Antibody Fv variants against an AlpA family transcriptional regulator

The target is an AlpA family transcriptional regulator from Pseudomonadota: MAQQFQEALIRKRAVLEMTGWSNSTLYNRIATGHFKPGVKVGSRMVAWPRSEVEAYIQARIAERDVEIGGAA

The starting Fv, with heavy chain (HC) and light chain (LC) each numbered sequentially: VH: EVQLVQSGAEVKKPGSSVKVSCKASGGSFNRYPISWVRQAPGQGLEWMGAIIPIYGHANYAQKFQGRVTITADESTSTAYMELSSLRSEDTAVYYCARGQLGKPVLDYWGQGTLVTVSS VL: NFMLTQPHSVSESPGKTVTISCTRSSGSILIASVQWYQQRPGSAPTTVIYENNKRPSGVPDRFSGSIDSSSNSASLTISGLKTEDEADYYCQSLDRSIDELIFGGGTKLTVL

This is the structural model for those sequences.
């Protein structure tokens, strides 16, 4: 089987740890459209799909790698 | 329908401050980013910053950092932009505009507020 | 940081087609979506294209948006020009490095 676990939802603290962002950077990026808001998972809780945050990070790495290697 | 209604035109002296209001109606307020965009006479659009009212956190364009303050009052569904240390080049129409969380588009715009800075 | 460069003005006759370009100065145009706003004289801007090529409800299908990665640009195309299309047009994209919305310099469309 390709995966043992279903998609995991992670809370803001984990998103900040994975990205290295401050709380204010997270909100700036949600407000301007850089990053998606979390999904509501309870009356008072918002969380992000882990795979979405990982894909965001991989896309940033890929963009850096393209810039270093030039257009191709 | 969402409407954004801004405060009236203002004439200011150099060195003073101006505070422009933007009242939202016809929809939810607190979970939508409110941006401020200005336009000097005969010039283009310039983004100044935004706030997400429920979080109370404002983001400012680097050009305006230290001079602009953006706030929101959820109880009145009103956003505010205050620009300090006014100069003649701050003469412009100031717009508020509502976007969506996680998107860079500005869907709804206020009518604009002319701020004139003259000695 | 990047700039979005638009022609200062374009003009065309009613019924014809016009294309307004928006060129990104650094980094790929593909990094962030492009929005287009129409501003008629004395009015606030309104959205005519978002997410590169999508139209809000109520915007006629003669307005279209496109991206050309080889020229690092976006384009707004207006077919079947009407006199009511005479306005200023702004492209806009997100600068992710500074978390700022960046507007192009604007294009004045004259319909003669």
């Amino acid at each position: 089987m390709a995966q043992q676990f279903q998609e995991a939802l992670i809370r803001k603290r984990a998103v900040l740890e994975m990205t290295g962002w401050s709380n204010s950077t997270l909100y700036n990026r949600i407000a301007t459209g850089h990053f998606k808001p979390g999904v509501k998972v309870g009356s008072r809780m918002v969380a992000w799909p882990r795979s979405e945050v990982e894909a965001y990070i991989q896309a940033r790495i890929a963009e850096r790698d393209v810039e270093i290697g030039g257009a191709a | 329908e969402v409407q954004l209604v801004q405060s009236g035109a203002e004439v200011k002296k150099p060195g003073s401050s101006v505070k422009v209001s933007c009242k939202a109606s016809g929809g939810s307020f607190n979970r939508y980013p409110i941006s401020w965009v200005r336009q000097a006479p005969g010039q283009g659009l310039e983004w100044m910053g935004a706030i997400i009212p429920i979080y109370g956190h404002a983001n400012y364009a680097q050009k305006f950092q230290g001079r602009v303050t953006i706030t929101a009052d959820e109880s009145t569904s009103t956003a505010y932009m205050e620009l300090s240390s006014l100069r003649s080049e701050d003469t412009a129409v100031y717009y508020c505009a509502r976007g969506q969380l996680g998107k860079p588009v500005l869907d709804y715009w206020g009518q604009g507020t002319l701020v004139t800075v003259s000695s | 940081n990047f700039m979005l460069t638009q022609p200062h003005s374009v003009s065309e006759s009613p019924g014809k087609t016009v294309t307004i370009s928006c060129t990104r100065s650094s980094g790929s145009i593909l990094i962030a979506s492009v929005q287009w706003y129409q501003q008629r004289p004395g009015s606030a801007p309104t959205t005519v294209i978002y997410e590169n090529n999508k139209r809000p409800s109520g915007v006629p299908d003669r307005f279209s948006g496109s991206i050309d990665s080889s020229s690092n640009s976006a384009s707004l195309t207006i077919s079947g020009l009407k006199t009511e299309d005479e306005a200023d047009y702004y492209c806009q994209s997100l600068d992710r490095s500074i978390d700022e919305l960046i507007f192009g310099g604007g294009t004045k469309l004259t319909v003669l």

All structures and outcomes here come from computation, and none has been measured in an experiment.

1. Upon HC L101D/G102V, the complex is predicted to form less readily. In the starting design, our current lead, HC L101 of CDR-H3 rests against target I30 and P37, while HC G102 hydrogen-bonds to target I30, backbone to backbone. The variant cannot be placed reliably. A charge on a hydrophobic patch and a branched side chain at a close approach could both be costly.

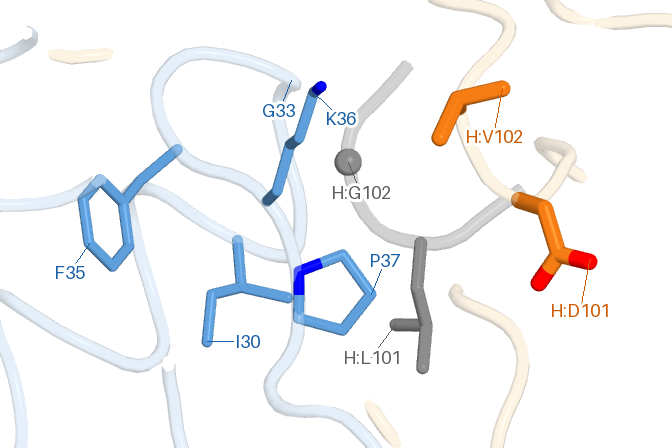
HC L101D/G102V laid onto the earlier pose near target I30 and P37, with old side chains gray, new ones orange and target residues blue. Only one of the repeated predictions is pictured each time, with dashes for its possible hydrogen bonds; the text counts only contacts that most of the models share.

2. For HC G102T/P104H, the model expects binding to fall sharply. In the current lead, HC G102 meets the target backbone at I30, and HC P104 just grazes target T32 and G33. No dependable binding mode emerges for the variant. Enlarging both residues may crowd CDR-H3, though we cannot apportion the loss.

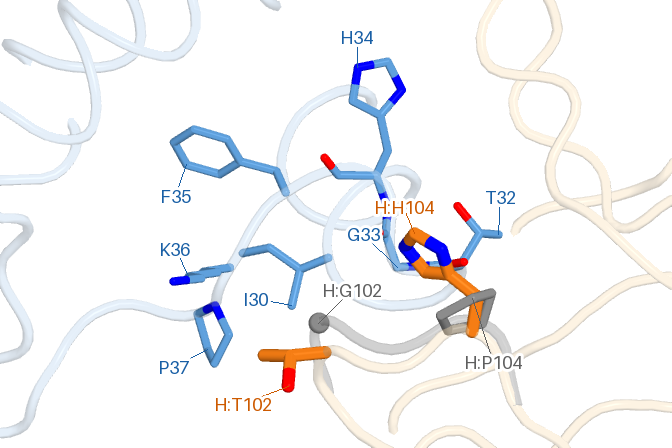
HC G102T/P104H overlaid on the earlier pose, with target I30, T32 and G33.

3. Versus the current lead, HC I52W with LC L101T is predicted to bind far worse. HC I52, in CDR-H2, lies against target I30 and A31, and LC L101, in CDR-L3, against target T32. The new contacts are uncertain. Tryptophan may be too large for the first site, and threonine may offer too little hydrophobic surface at the second.

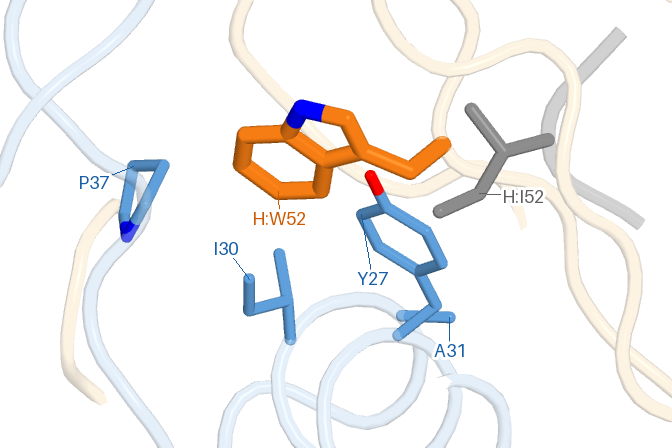
HC I52W beside target Y27, I30, A31 and P37.

4. If we introduce HC Y55L, we see looser predicted binding. The CDR-H2 tyrosine packs against Y27 on a target helix, whereas the leucine variant finds no convincing placement. Leucine is hydrophobic but lacks a flat ring, which suggests that this contact benefits from an aromatic partner.

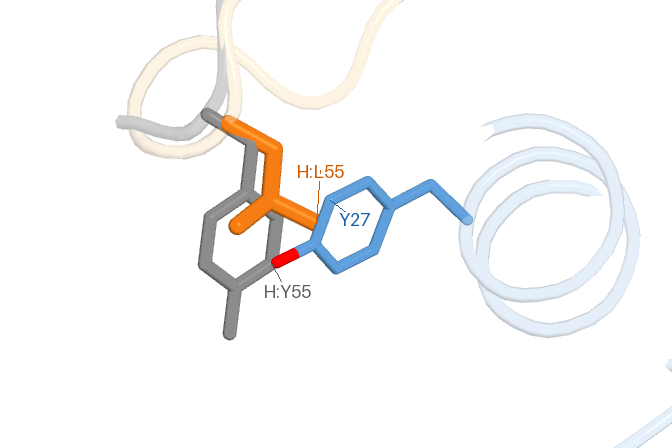
HC Y55L superimposed on the earlier pose, next to target Y27.

5. Upon HC G102Y with LC L94Y, the modelled complex forms much less readily. Beforehand, HC G102 bonds to the backbone of target I30, and LC L94 of CDR-L3 covers target T32 and H34. How the variant would sit is unclear. Either position may lack room for a ring.

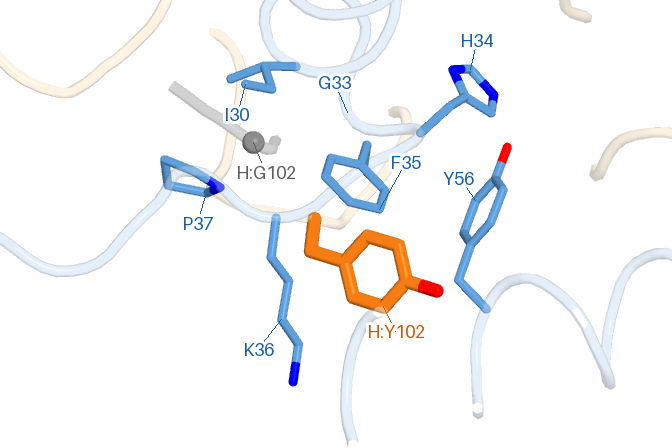
HC G102Y among target I30 and G33 through P37.

6. For HC A58L/P104R, binding is expected to drop steeply. The original contacts are light: HC A58 in CDR-H2 brushes target N28, and HC P104 skims target T32 and G33. The variant yields no trustworthy structure. A light contact need not mean spare room, and either larger side chain could obstruct the approach.

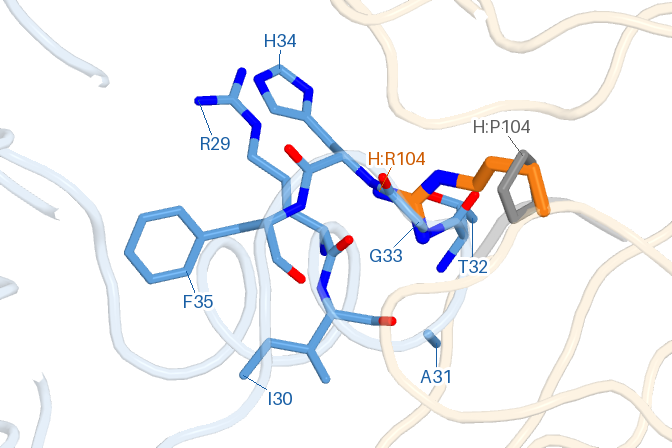
HC P104R laid onto the earlier pose, alongside target R29 through F35.

7. Versus the current lead, HC P104S is predicted to bind better. Where proline only grazes target T32 and G33, serine forms a hydrogen bond to the backbone of T32. Its small hydroxyl-bearing side chain seems well suited to reaching a backbone group without adding bulk. This edit is carried forward, and the variant becomes the current lead.

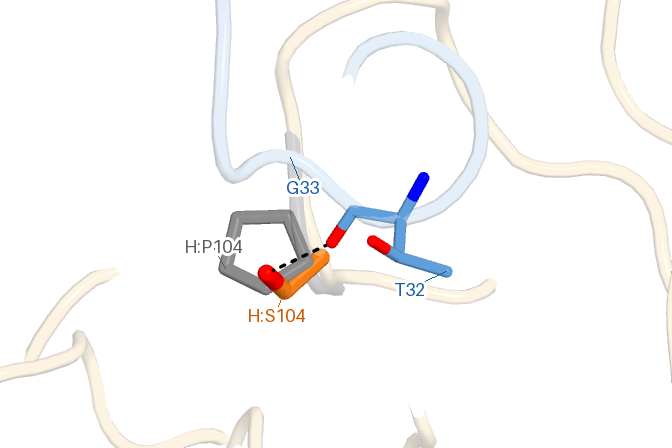
HC P104S with target T32 and G33.

8. If we introduce HC R31Y, predicted binding holds about steady. This CDR-H1 arginine hydrogen-bonds to the backbone of target S43, but also lies against target K40, bringing positive charges together. Tyrosine keeps only a faint contact with K40. Relief from repulsion may offset the lost bond and packing. The edit is not kept.

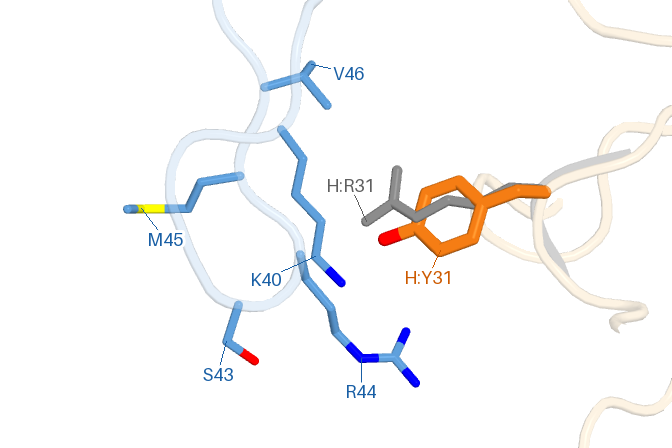
HC R31Y near target K40 and S43 through V46.

9. Upon HC G102D with LC L94K, the complex is computed to form far less readily. Charges replace the glycine that bonds to target I30 and the leucine that contacts target T32 and H34. No reliable arrangement results. Burying either charge without a partner would be expensive, and aspartate may also be too big for the glycine site.

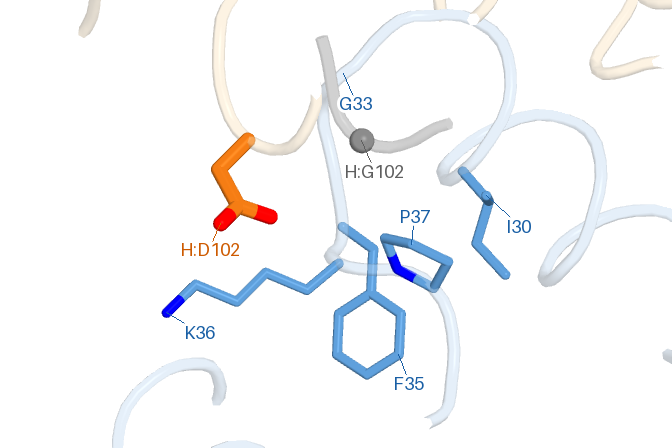
HC G102D beside target I30, G33 and F35 through P37.

10. For HC Y55M/N59H, the model expects binding to fall. In CDR-H2, methionine still packs against target Y27, and histidine retains the contact with target N28 while adding a hydrogen bond to it. Elsewhere, HC R31 loses its bond to the target S43 backbone. The missing ring at HC 55 may contribute, but the edits are not separated. Notice that a new hydrogen bond does not guarantee a gain.

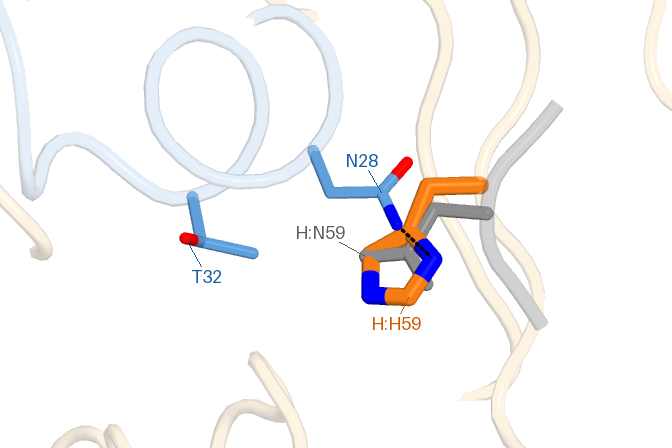
HC N59H with target N28 and T32.

11. Versus the current lead, HC G102Q is predicted to bind much worse. This variant isolates the glycine, and it has no credible placement on the target. Glutamine also has backbone groups that could bond to target I30, so the likely problem is its side chain. Glycine may permit a close approach, or a loop conformation, that other residues disfavor.

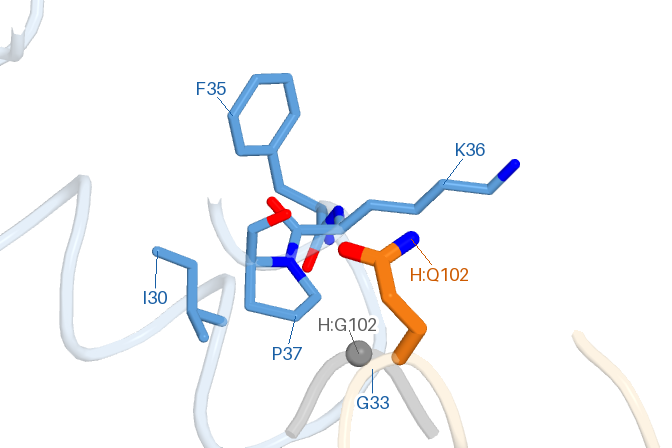
HC G102Q overlaid on the earlier pose, near target I30, G33 and P37.

12. If we introduce HC L101H, we see roughly unchanged binding in the prediction. Leucine contacts target I30 and P37, while histidine keeps only P37, and the bond from HC G102 to target I30 disappears. Meanwhile HC R31 trades its backbone partner, target S43, for target G38 and escapes the nearby charge of target K40. These changes may compensate, so the I30 bond alone probably does not explain the value of glycine. The current lead stays.

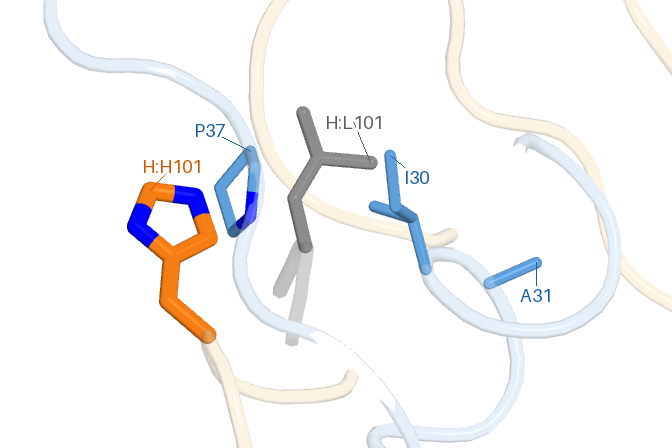
HC L101H next to target I30, A31 and P37.

13. Upon LC L94Q/D99Y, the predicted complex forms much less readily. Glutamine gives up leucine's packing against target T32 and H34 for a slight touch on T32. Aspartate's salt bridge to target R29 and packing on N28 give way to a backbone hydrogen bond from tyrosine to N28 and packing on A31. The Fv shifts: HC I54 reaches target V46, and HC Y55 reaches target I30 and the G38 backbone, while HC P33 leaves target A31 and HC R31 loses its bond to target S43. The new contacts apparently cannot replace the original CDR-L3 anchorage.

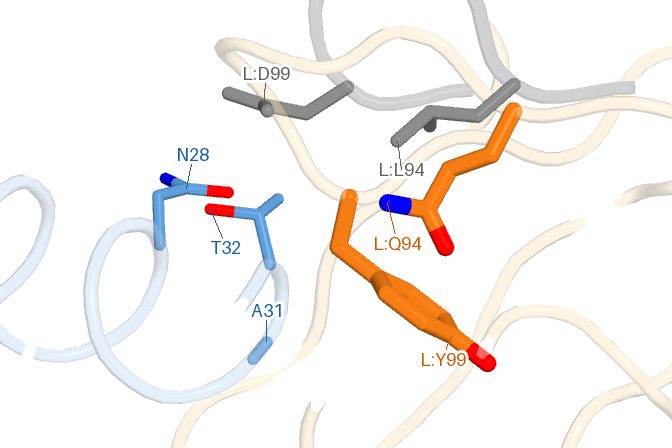
LC L94Q/D99Y with target N28, A31 and T32, the old binder laid onto the new pose.

14. For HC K103H, binding is expected to weaken. The CDR-H3 lysine only skims target A31, T32 and G33, and histidine gains a main-chain hydrogen bond with G33. However, HC L101 and G102 lose their packing and bond to target I30, and HC R31 its bond to target S43. The loop seems to gain locally at its neighbors' expense, without the compensation seen in variant 12.

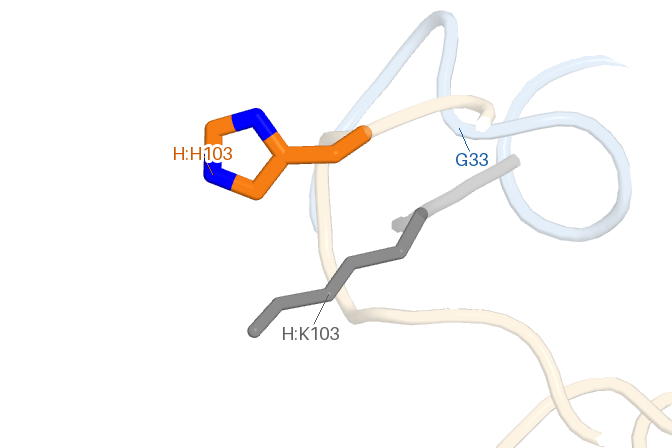
HC K103H beside target G33.

15. Versus the current lead, HC R31Y/H57D binds far worse in the model. HC H57 of CDR-H2 lies against target S24 and Y27 and hydrogen-bonds to N28, while HC R31 meets target K40 and S43. The variant's contacts cannot be assigned. Since HC R31Y alone is about neutral, suspicion falls on HC H57D, whose short, charged side chain probably cannot reproduce the ring's packing.

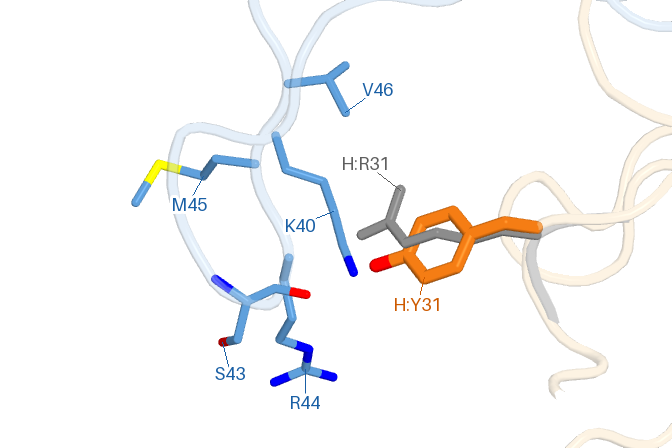
HC R31Y superimposed on the earlier pose, near target K40, S43 and R44.

16. If we introduce HC N59D/G102A, we see much looser predicted binding. In the current lead, HC N59 rests on target N28 and HC G102 bonds to target I30, but the variant has no well-defined position. Even a methyl group may be too much at HC 102, although the new charge at HC 59 could share the responsibility.

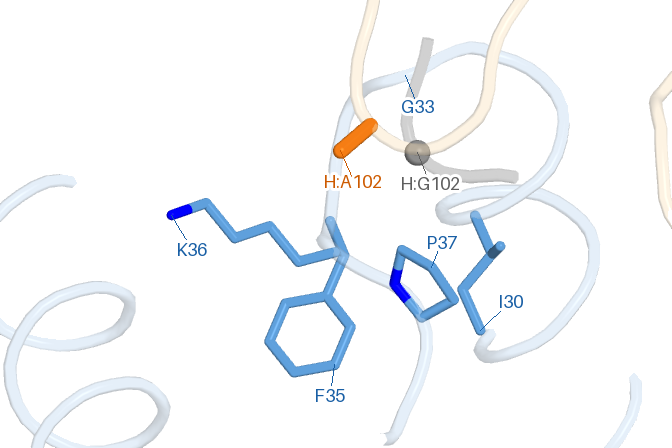
HC G102A among target I30, G33 and F35 through P37.

17. Upon HC Y55R, the complex is predicted to form far less readily. A flexible, charged side chain replaces the ring that meets target Y27, and no reliable binding mode remains. Together with the leucine and methionine variants, this suggests a preference for an uncharged aromatic residue here.

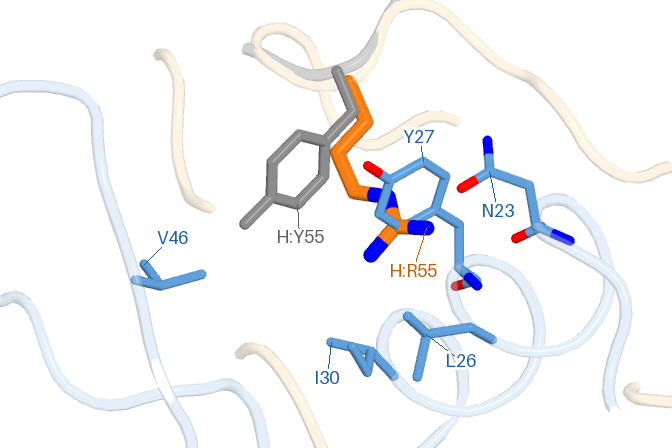
HC Y55R laid onto the earlier pose, with target L26, Y27, I30 and V46.

18. For HC G56D with LC L30R, the model expects binding to rise. Neither position, in CDR-H2 and CDR-L1 respectively, makes a persistent target contact before or after, so direct contacts do not explain the result. Effects on loop shape or longer-range electrostatics are possible, and neither edit can be credited alone. Both are carried forward.

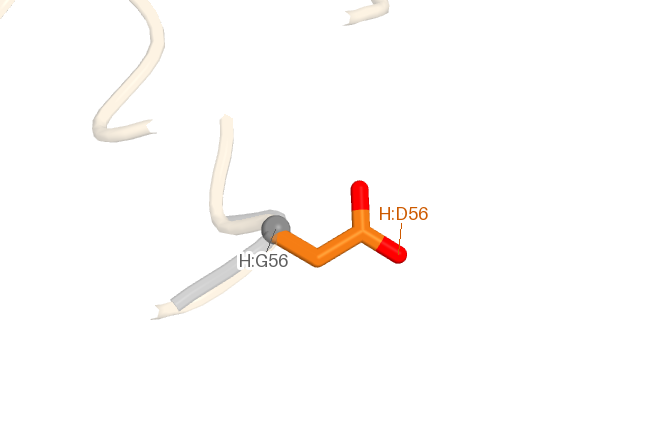
HC G56D, with no target residue near enough to be drawn.

The best design overall combines HC G56D/P104S with LC L30R and is predicted to bind far better than the start, with moderate confidence in its modelled interface: VH: EVQLVQSGAEVKKPGSSVKVSCKASGGSFNRYPISWVRQAPGQGLEWMGAIIPIYDHANYAQKFQGRVTITADESTSTAYMELSSLRSEDTAVYYCARGQLGKSVLDYWGQGTLVTVSS VL: NFMLTQPHSVSESPGKTVTISCTRSSGSIRIASVQWYQQRPGSAPTTVIYENNKRPSGVPDRFSGSIDSSSNSASLTISGLKTEDEADYYCQSLDRSIDELIFGGGTKLTVL

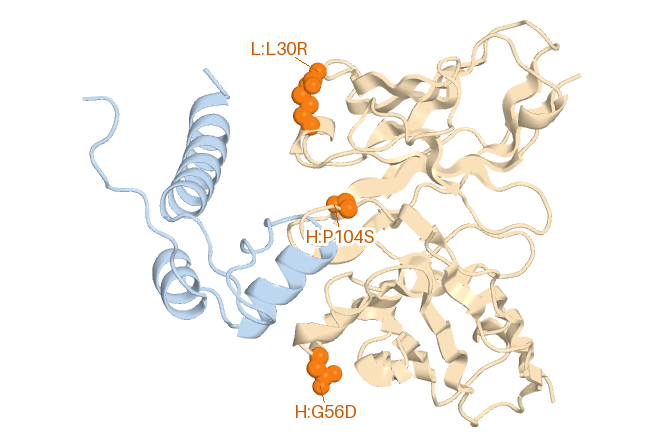
The whole final complex, with the target pale blue, the binder pale orange, and the side chains of HC G56D/P104S and LC L30R as orange spheres.

What does this target want from a binder? The predictions favor a close fit of CDR-H3 to the target backbone, with glycine at HC 102 beside target I30 and a small hydrogen-bonding serine at HC 104 beside target T32. Along the target helix, they favor rings: HC Y55 against target Y27, and HC H57 against target S24, Y27 and N28.

Around this core, the best design keeps hydrophobic packing from HC P33 and I52 on target A31, and from HC W47, LC L94 and LC L101 on target T32. Its salt bridges pair LC D99 with target R29, LC R96 with target E63, and HC E74 with target R44, though none of these is tested alone. HC D56 and LC R30 are favored as a pair, and there is some latitude for tyrosine at HC 31 or histidine at HC 101.

Above all, the predictions favor avoiding a side chain at HC 102 and the loss of the ring at HC 55. They also argue against histidine at HC 103 and, with less certainty because the edits are paired, against aspartate at HC 57, bulky residues at HC 52 and 104, and replacing LC L94 and D99.